Client: My target is LptC, the periplasmic protein of the bacterial LPS export ABC transporter: MRHRGFSLGLVLVASFLVGCSERQLTAPQLAASAGQIAAQMACGHVSGAFVFSRFQFTSQTTAVGEGSVQGDLSGRFSAEYFDIVQRGNGVIQMRAHHTITRSTGTIRTSDEILLLPDQDPAVARPDSRLAVIGGTGAYDGATGLLHTHGQLNLVTLAGSLQYKGQVCVP

My starting binder is this nanobody: EVQLVESGGGLVQPGGSLRLSCTASGMISNIYYMGWYRQAPGNQRELAATISSDGNTNYADSVKGRFTISRDKNTVYLQMNSLKPEDTAVYYCHLLERKGYLNLTEYWGQGTQVTVSS

A model of the two together, with the target as the first chain:
Amino acid sequence: MRHRGFSLGLVLVASFLVGCSERQLTAPQLAASAGQIAAQMACGHVSGAFVFSRFQFTSQTTAVGEGSVQGDLSGRFSAEYFDIVQRGNGVIQMRAHHTITRSTGTIRTSDEILLLPDQDPAVARPDSRLAVIGGTGAYDGATGLLHTHGQLNLVTLAGSLQYKGQVCVP
Amino acid sequence: EVQLVESGGGLVQPGGSLRLSCTASGMISNIYYMGWYRQAPGNQRELAATISSDGNTNYADSVKGRFTISRDKNTVYLQMNSLKPEDTAVYYCHLLERKGYLNLTEYWGQGTQVTVSS
């Protein structure tokens, strides 16, 4: 089940700095194409879902979670949640680290999470930004940003969060 | 163990009124919400009214202006006015206890029947 995480939208790594065939551009065009990509990155858009199988508090302000990842980053995830605080108006704020484990390597994120209130008081609506801060294997040096939305039941701790965003690898 | 004891249901004519009450007993550390849900035959259970620990209320559209929820300590009340046959259901008391920011425990009453018919 090996997957490189590139479904579409791969930016060609090598040719942006060159013009092997149609090349005679002015000096500013040549400088822009040659000088702006010191490290080659390949980026792909990704989407899917995080599906929790376990979520457990470890203190009043910390928790751990795990489950499956569906879609373009399919695999497993584990997470550490910390700095859990209640803001005004029923909003819960926290930070987290996610590790996504795929057959080809891992992806690590540093996250800012808001849980927005719902009309049903047992339900929260996550709205999160997950910054890709690196990885291993195929994802060594990875960067990117994911956004998530979904619903979380605060009694059962069941939920599914849709993600969309971009992952870039060198 | 927390227990919820409901009262106040019964048979009433259309346009009439009933007042439901529910008292929570047992060790409760932090009441987050109390409320009433209802279930008519053949339907899913639905929210009717809730009240937060801060006194904020919320109502289903179908009962707004006719039902009023209120709370005194561990007791929640539902004043039901201008009752319609569509309000016929079993009414369940519901309590959410907050154990932590993301940790709620729910408790349910056994239900009390409300019947609106001539």

Where do they meet?

Consultant: Mostly through the binder's CDR3 loop. Its Leu102 sits in a hydrophobic patch formed by target Phe57, Ile84, Ile92 and Leu115, its Leu104 pairs backbones with target Leu154, and its Leu96 rests on target Pro121 and Ala122. Numbering is sequential along each chain, with no antibody scheme. All structures and binding outcomes here are computed predictions, not measurements.

Client: The first step is p.Tyr101Leu + p.Asn103Pro + p.Glu106Asn, in CDR3. Better, worse or a tie?

Consultant: A predicted tie, so the start remains the reference, the best design so far on which each step builds. Leu101 keeps target Ile84 and Gln86, loses Val85 and adds a backbone hydrogen bond to Gln60. Position 103 trades target Phe57 for Leu157, while 106 still touches target Val155. These exchanges may cancel out.

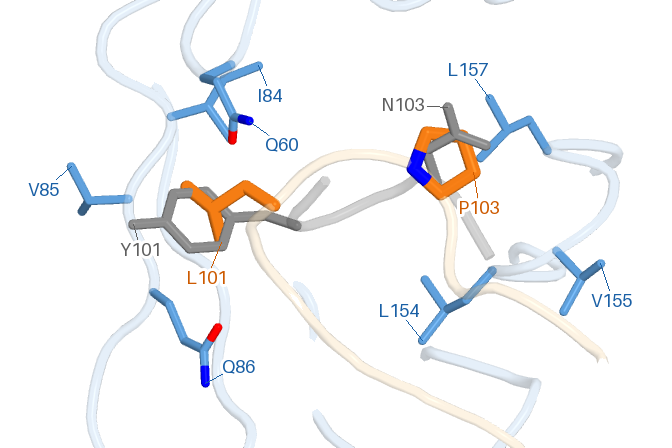
Substitutions p.Tyr101Leu and p.Asn103Pro, old side chains gray and new ones orange, with target residues including Ile84, Gln86 and Leu157 in blue. These views use one predicted model apiece and draw its polar contacts as dashes; the discussion ignores those that don't recur across predictions.

Client: What does p.Tyr33Asn, in CDR1, do to binding strength?

Consultant: Predicted strength increases greatly, making this the reference. Both side chains touch target Pro121, while binder Tyr101 moves from target Ile84 and Val85 to Phe57, Thr58 and Ser59. Perhaps a smaller neutral residue lets the binder settle more comfortably against the proline's loop.

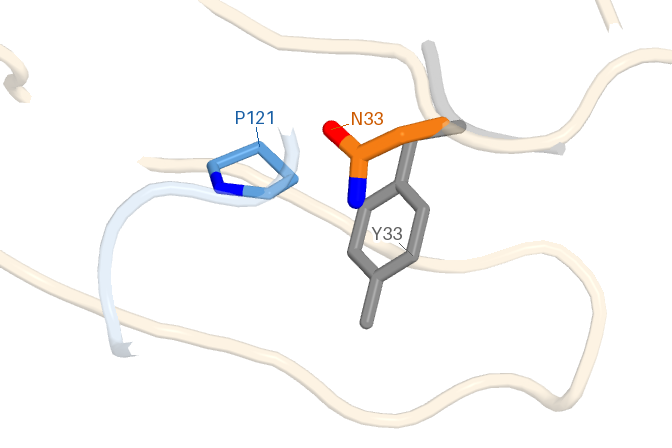
Substitution p.Tyr33Asn beside target Pro121.

Client: If the reference acquires p.Asn103Trp + p.Leu104Tyr + p.Glu106Leu, which way does binding move?

Consultant: Sharply downward, the prediction says. In the reference, Asn103 touches target Phe57 and Leu157, Leu104 meets target Leu154, and Glu106 meets target Val155. The variant cannot be placed reliably. Adjacent aromatic rings may crowd this stretch, but no single substitution can be blamed.

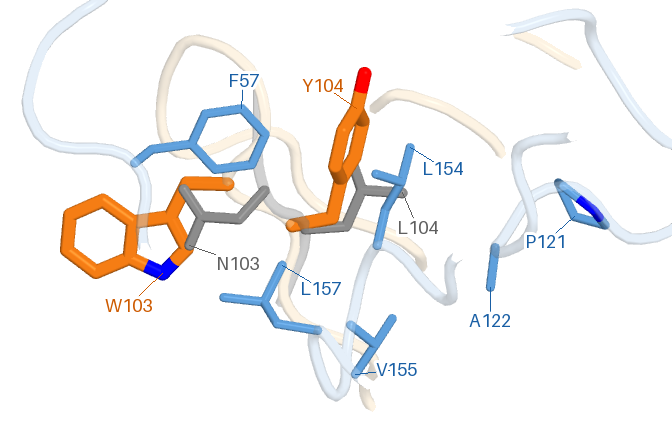
Substitutions p.Asn103Trp and p.Leu104Tyr, overlaid on the reference pose near target Phe57, Leu154 and Leu157.

Client: True or false: p.Tyr101Gln + p.Leu104Arg would impair recognition.

Consultant: False; modelled recognition stays about steady, and the reference stands. Position 101 leaves the target's Phe57 to Gln60 stretch for Ile84, Val85 and a hydrogen bond to the Gln86 backbone. Arg104 keeps the pairing with target Leu154 and also bonds to Gln86, while binder Tyr37 bonds to target Asp120. Extra hydrogen bonds bring no net gain here.

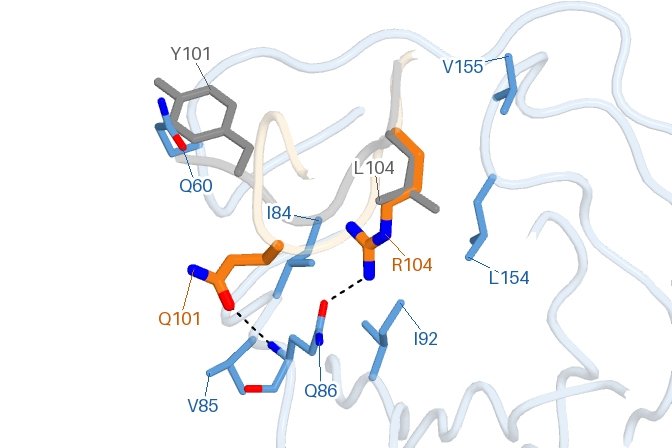
Substitutions p.Tyr101Gln and p.Leu104Arg near target Ile84, Gln86 and Leu154, with the reference overlaid on the new pose.

Client: Sum up the consequence of p.Tyr59Phe + p.Leu102Ile.

Consultant: Enhanced predicted binding, and both are carried forward. Ile102 keeps the leucine's contacts with target Phe57, Gln86 and Ile92 and adds Ile84, so its branching may suit the patch. Position 59, in CDR2, has no consistent target contact before or after, but this step cannot separate their contributions.

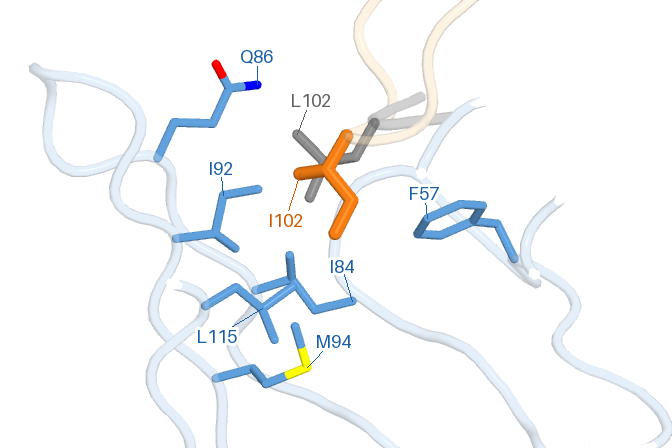
Substitution p.Leu102Ile among target Phe57, Ile84, Gln86 and Ile92.

Client: If built, would a p.Tyr101Gln variant beat this reference?

Consultant: Probably not; it is predicted to fall short. The tyrosine lies against target Phe57, Ser59 and Gln60, whereas glutamine touches Ile84 and hydrogen-bonds to Gln86. Binder Ile102 gains target Met94 and Leu115, but in this setting that apparently fails to repay the lost ring contacts.

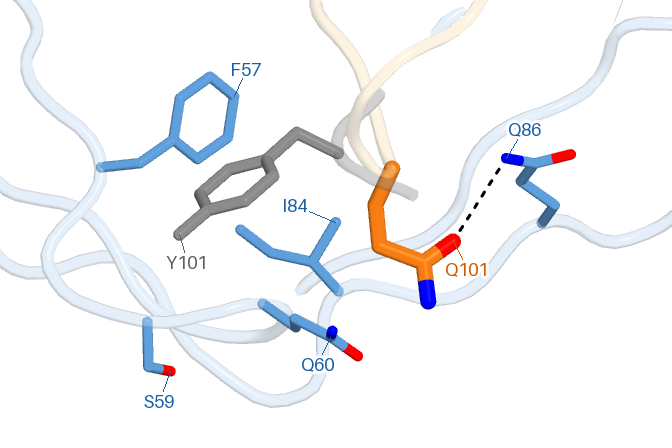
Substitution p.Tyr101Gln with target Phe57, Ser59, Gln60, Ile84 and Gln86.

Client: How would you tag p.Leu96Trp + p.Arg98Thr + p.Ile102Trp: better, worse or tie?

Consultant: Far worse, as computed. The original residues cover much of the site: Leu96 on target Pro121 and Ala122, Arg98 on target Gln86, and Ile102 in the hydrophobic patch. No dependable arrangement emerges for the variant. The tryptophans may be too bulky, though losing arginine could also matter.

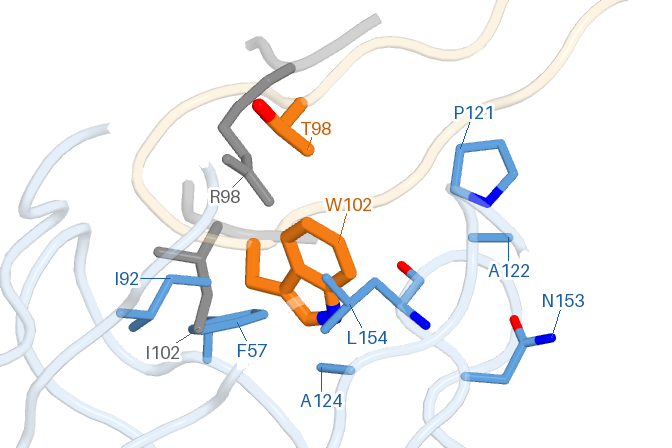
Substitutions p.Arg98Thr and p.Ile102Trp, superposed on the reference pose near target Phe57, Ile92 and Leu154.

Client: What is the impact of p.Asn33Ala + p.Leu104Arg?

Consultant: Predicted binding strength is essentially unaffected, so neither is kept. Ala33 still touches target Pro121, and Arg104 preserves the backbone bond and packing with target Leu154. Binder Tyr37 and Thr50 pick up target Asp120 and Pro121 respectively. The amide at 33 seems dispensable, at least alongside Arg104.

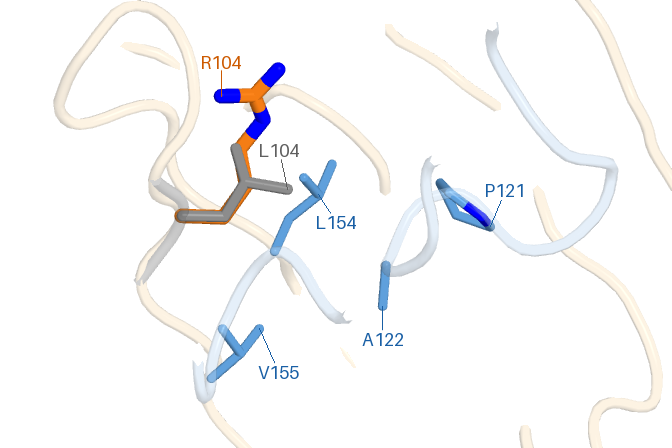
Substitution p.Leu104Arg near target Pro121, Ala122, Leu154 and Val155.

Client: Suppose the reference takes on p.Leu104Asn + p.Glu106Asp. Where does binding go?

Consultant: Steeply downward, by prediction. Leu104 and Glu106 lie against target Leu154 and Val155, and the variant has no trustworthy placement. Both replacements are short and polar, so they may offer too little hydrocarbon to this greasy loop.

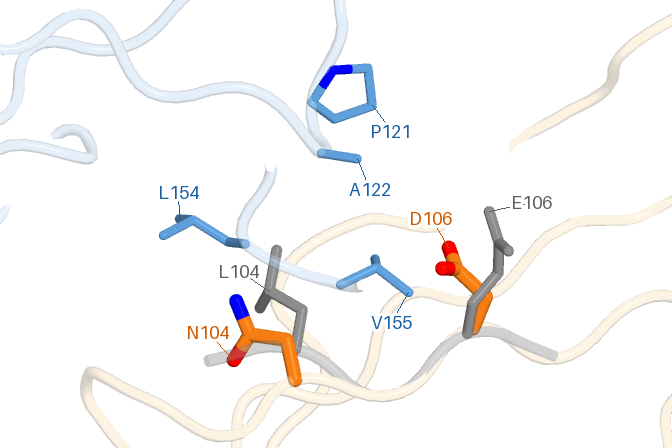
Substitutions p.Leu104Asn and p.Glu106Asp, overlaid on the reference pose beside target Leu154 and Val155.

Client: True or false: p.Asn33Asp would impair recognition.

Consultant: True; predicted recognition suffers badly. Asn33 touches target Pro121, but with aspartate the binder finds no convincing position. The two are nearly the same size, which points to charge. Repulsion from target Asp118 and Asp120 in that loop is plausible, as is the cost of stripping water from a carboxylate.

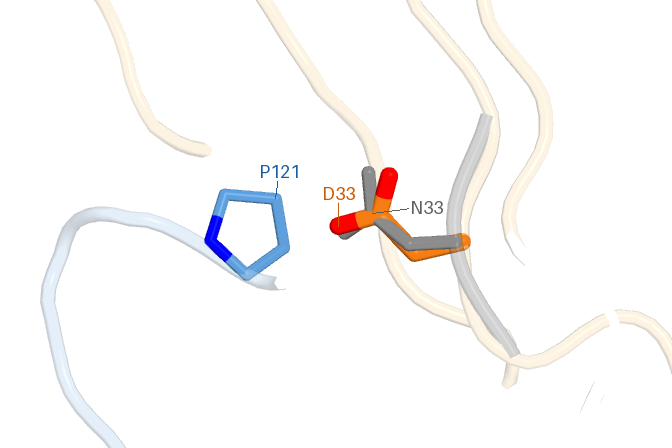
Substitution p.Asn33Asp, superposed on the reference pose beside target Pro121.

Client: In brief, what follows from p.Leu96Ala + p.Ile102Leu?

Consultant: Greatly reduced binding in the model. The new contacts are too uncertain to describe, but alanine has less reach than leucine toward target Pro121 and Ala122. Since earlier references accommodate Leu102 in the hydrophobic patch, position 96 is the likelier cause, though it is not isolated.

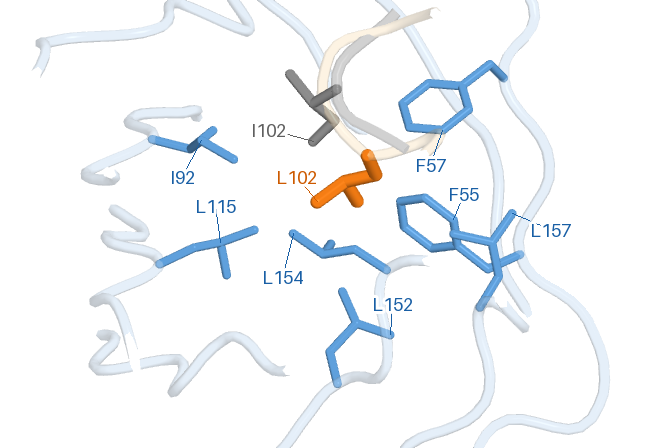
Substitution p.Ile102Leu, overlaid on the reference pose among target Phe57, Ile92 and Leu115.

Client: Would p.Arg98Lys outdo the reference?

Consultant: Probably not; it is expected to fall far short. Arginine rests against target Gln86, while lysine hydrogen-bonds to it. Binder Tyr101 swaps target Phe57 and Ser59 for Thr61 and Ile84, and binder Asn103 loses target Leu157. The charge is conserved, yet neighbouring contacts rearrange. They do not fully explain so large a drop.

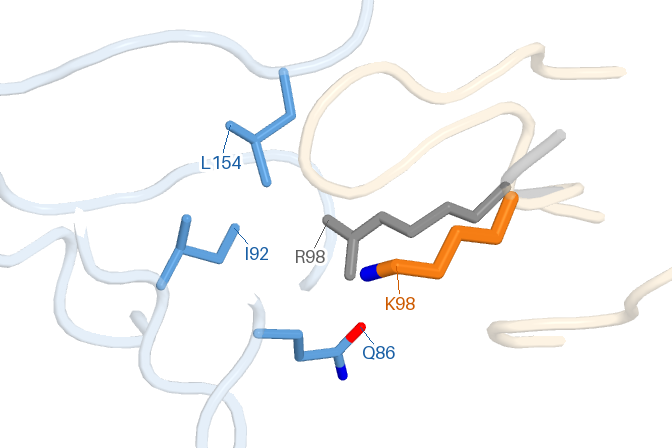
Substitution p.Arg98Lys with target Gln86, Ile92 and Leu154.

Client: And p.Arg98Gly: better, worse or level?

Consultant: Much worse, by prediction. Glycine removes the side chain that meets target Gln86, and the binding geometry becomes uncertain. It also frees the backbone, which may loosen CDR3.

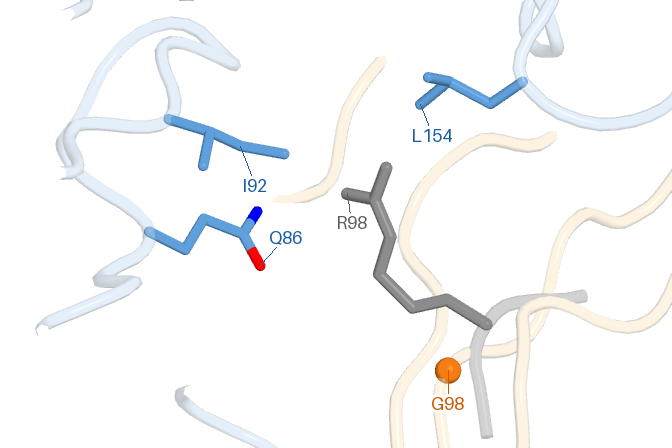
Substitution p.Arg98Gly with target Gln86, Ile92 and Leu154.

Client: How does p.Arg98Asn + p.Gly100Leu + p.Tyr101Gln affect binding strength?

Consultant: Computed strength decreases. The binder shifts, with position 98 moving from target Gln86 to Phe57. Gly100 only grazes the target, whereas Leu100 lies along its Phe57, Thr58 and Ser59, and Gln101 makes backbone hydrogen bonds with target Gln56 and Phe57. Meanwhile binder Ile102 loses target Phe57, Ile84 and Ile92, which probably outweighs the gains.

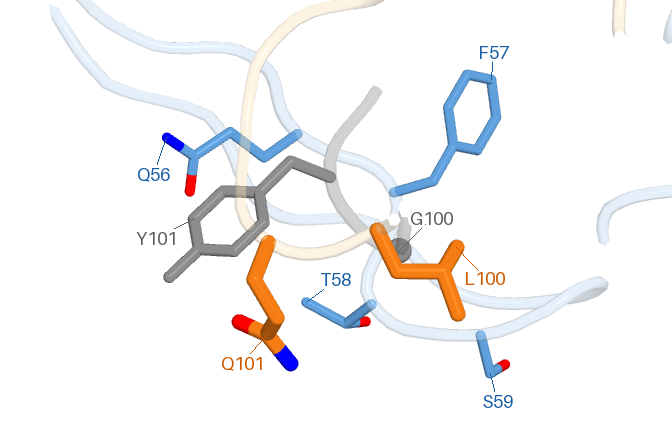
Substitutions p.Gly100Leu and p.Tyr101Gln along target Gln56 to Ser59, with the reference overlaid on the new pose.

Client: Given p.Asn56Arg + p.Ile102Thr + p.Leu104Ile, which direction would binding take?

Consultant: A long way down, the model suggests. Asn56, in CDR2, merely brushes target Asn89, whereas Ile102 fills the patch and Leu104 pairs with target Leu154. The variant's placement is unresolved. Threonine may be too polar for the patch, or isoleucine's branching may disturb the pairing; the effects cannot be separated.

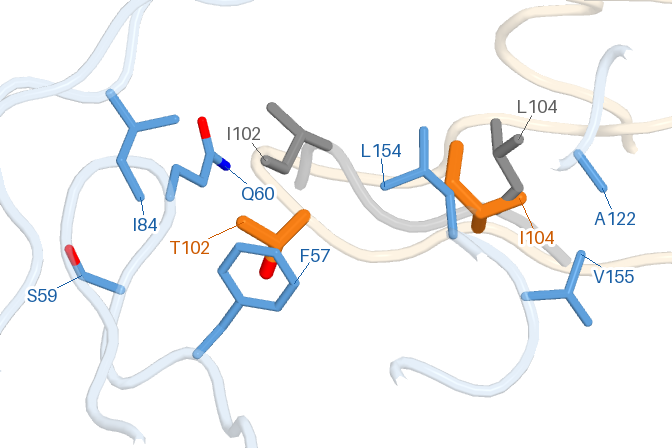
Substitutions p.Ile102Thr and p.Leu104Ile, superposed on the reference pose near target Phe57, Ile84 and Leu154.

Client: True or false: p.Arg98Lys + p.Tyr101Gln + p.Leu104Arg would impair recognition.

Consultant: False; predicted recognition improves, and this becomes the reference. Lys98 only skims target Gln86, while Arg104 hydrogen-bonds to it and stays paired with target Leu154. Gln101 moves onto target Ile84 and Val85 and bonds to the Gln86 backbone. Binder Tyr37, Thr50 and Ile102 gain target Asp120, Pro121 and Met94 respectively. Lys98 and Gln101 each lose alone, and Gln101 with Arg104 only ties on an earlier reference, so the substitutions appear to cooperate. Perhaps lysine leaves room for Arg104 at target Gln86.

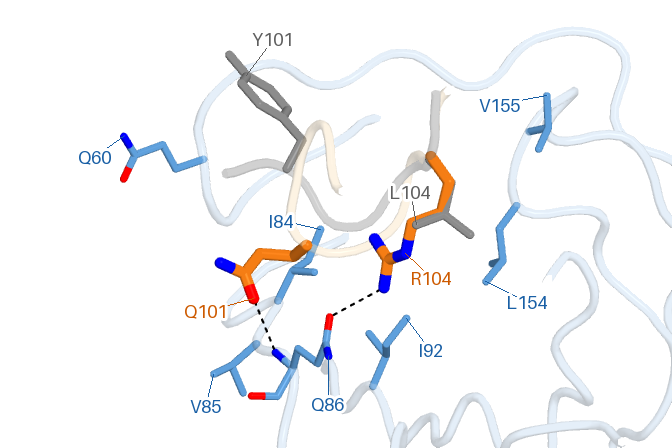
Substitutions p.Tyr101Gln and p.Leu104Arg with target Ile84, Val85, Gln86 and Leu154.

Client: Summarise the effect of p.Gln101Leu + p.Ile102Leu + p.Asn103Pro.

Consultant: Much reduced predicted binding. Leu101 adds packing against target Ile92 but forfeits the Gln86 hydrogen bond. Leu102 trades target Ile84 and Met94 for Phe55 and Leu154, and position 103 moves from target Phe57 to Leu154. Binder Arg104 finds other hydrogen bonds but loses its bond to target Gln86 and its backbone pairing with Leu154. Proline's rigidity might contribute, though it is tolerated in the first step.

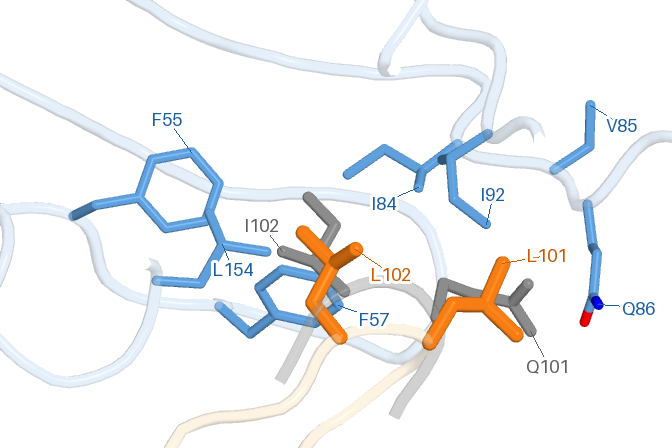
Substitutions p.Gln101Leu and p.Ile102Leu among target Phe55, Phe57, Gln86 and Ile92.

Client: Which design comes out best overall?

Consultant: The one carrying p.Tyr33Asn + p.Tyr59Phe + p.Arg98Lys + p.Tyr101Gln + p.Leu102Ile + p.Leu104Arg. It is predicted to bind far better than the start, with a confidently modelled interface. Its sequence is: EVQLVESGGGLVQPGGSLRLSCTASGMISNIYNMGWYRQAPGNQRELAATISSDGNTNFADSVKGRFTISRDKNTVYLQMNSLKPEDTAVYYCHLLEKKGQINRTEYWGQGTQVTVSS

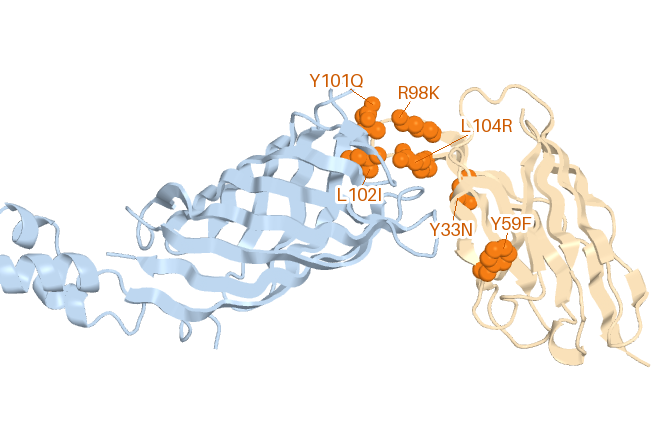
The whole final complex, target pale blue and binder pale orange, with side chains that differ from the start as orange spheres.

Client: So what does this target want from a binder?

Consultant: The predictions favor a medium-sized hydrophobic residue at binder 102, here isoleucine, against target Phe57, Ile84, Ile92, Met94 and Leu115. Binder 104 does best with leucine or arginine, its backbone paired with target Leu154, flanked by Asn103 on target Phe57 and Glu106 on target Val155. At target Pro121, they favor binder Leu96 and a small neutral residue at 33. Around target Gln86, they favor binder Lys98, Gln101 and Arg104 as a set.

They disfavor aspartate or tyrosine at 33, glycine at 98, and Lys98 or Gln101 introduced alone. Combined substitutions also caution against adding bulky aromatics at 96 or 102 to 104, trimming the side chains at 96, 102 or 104, and gaining new contacts at the expense of the hydrophobic patch or the backbone pairing.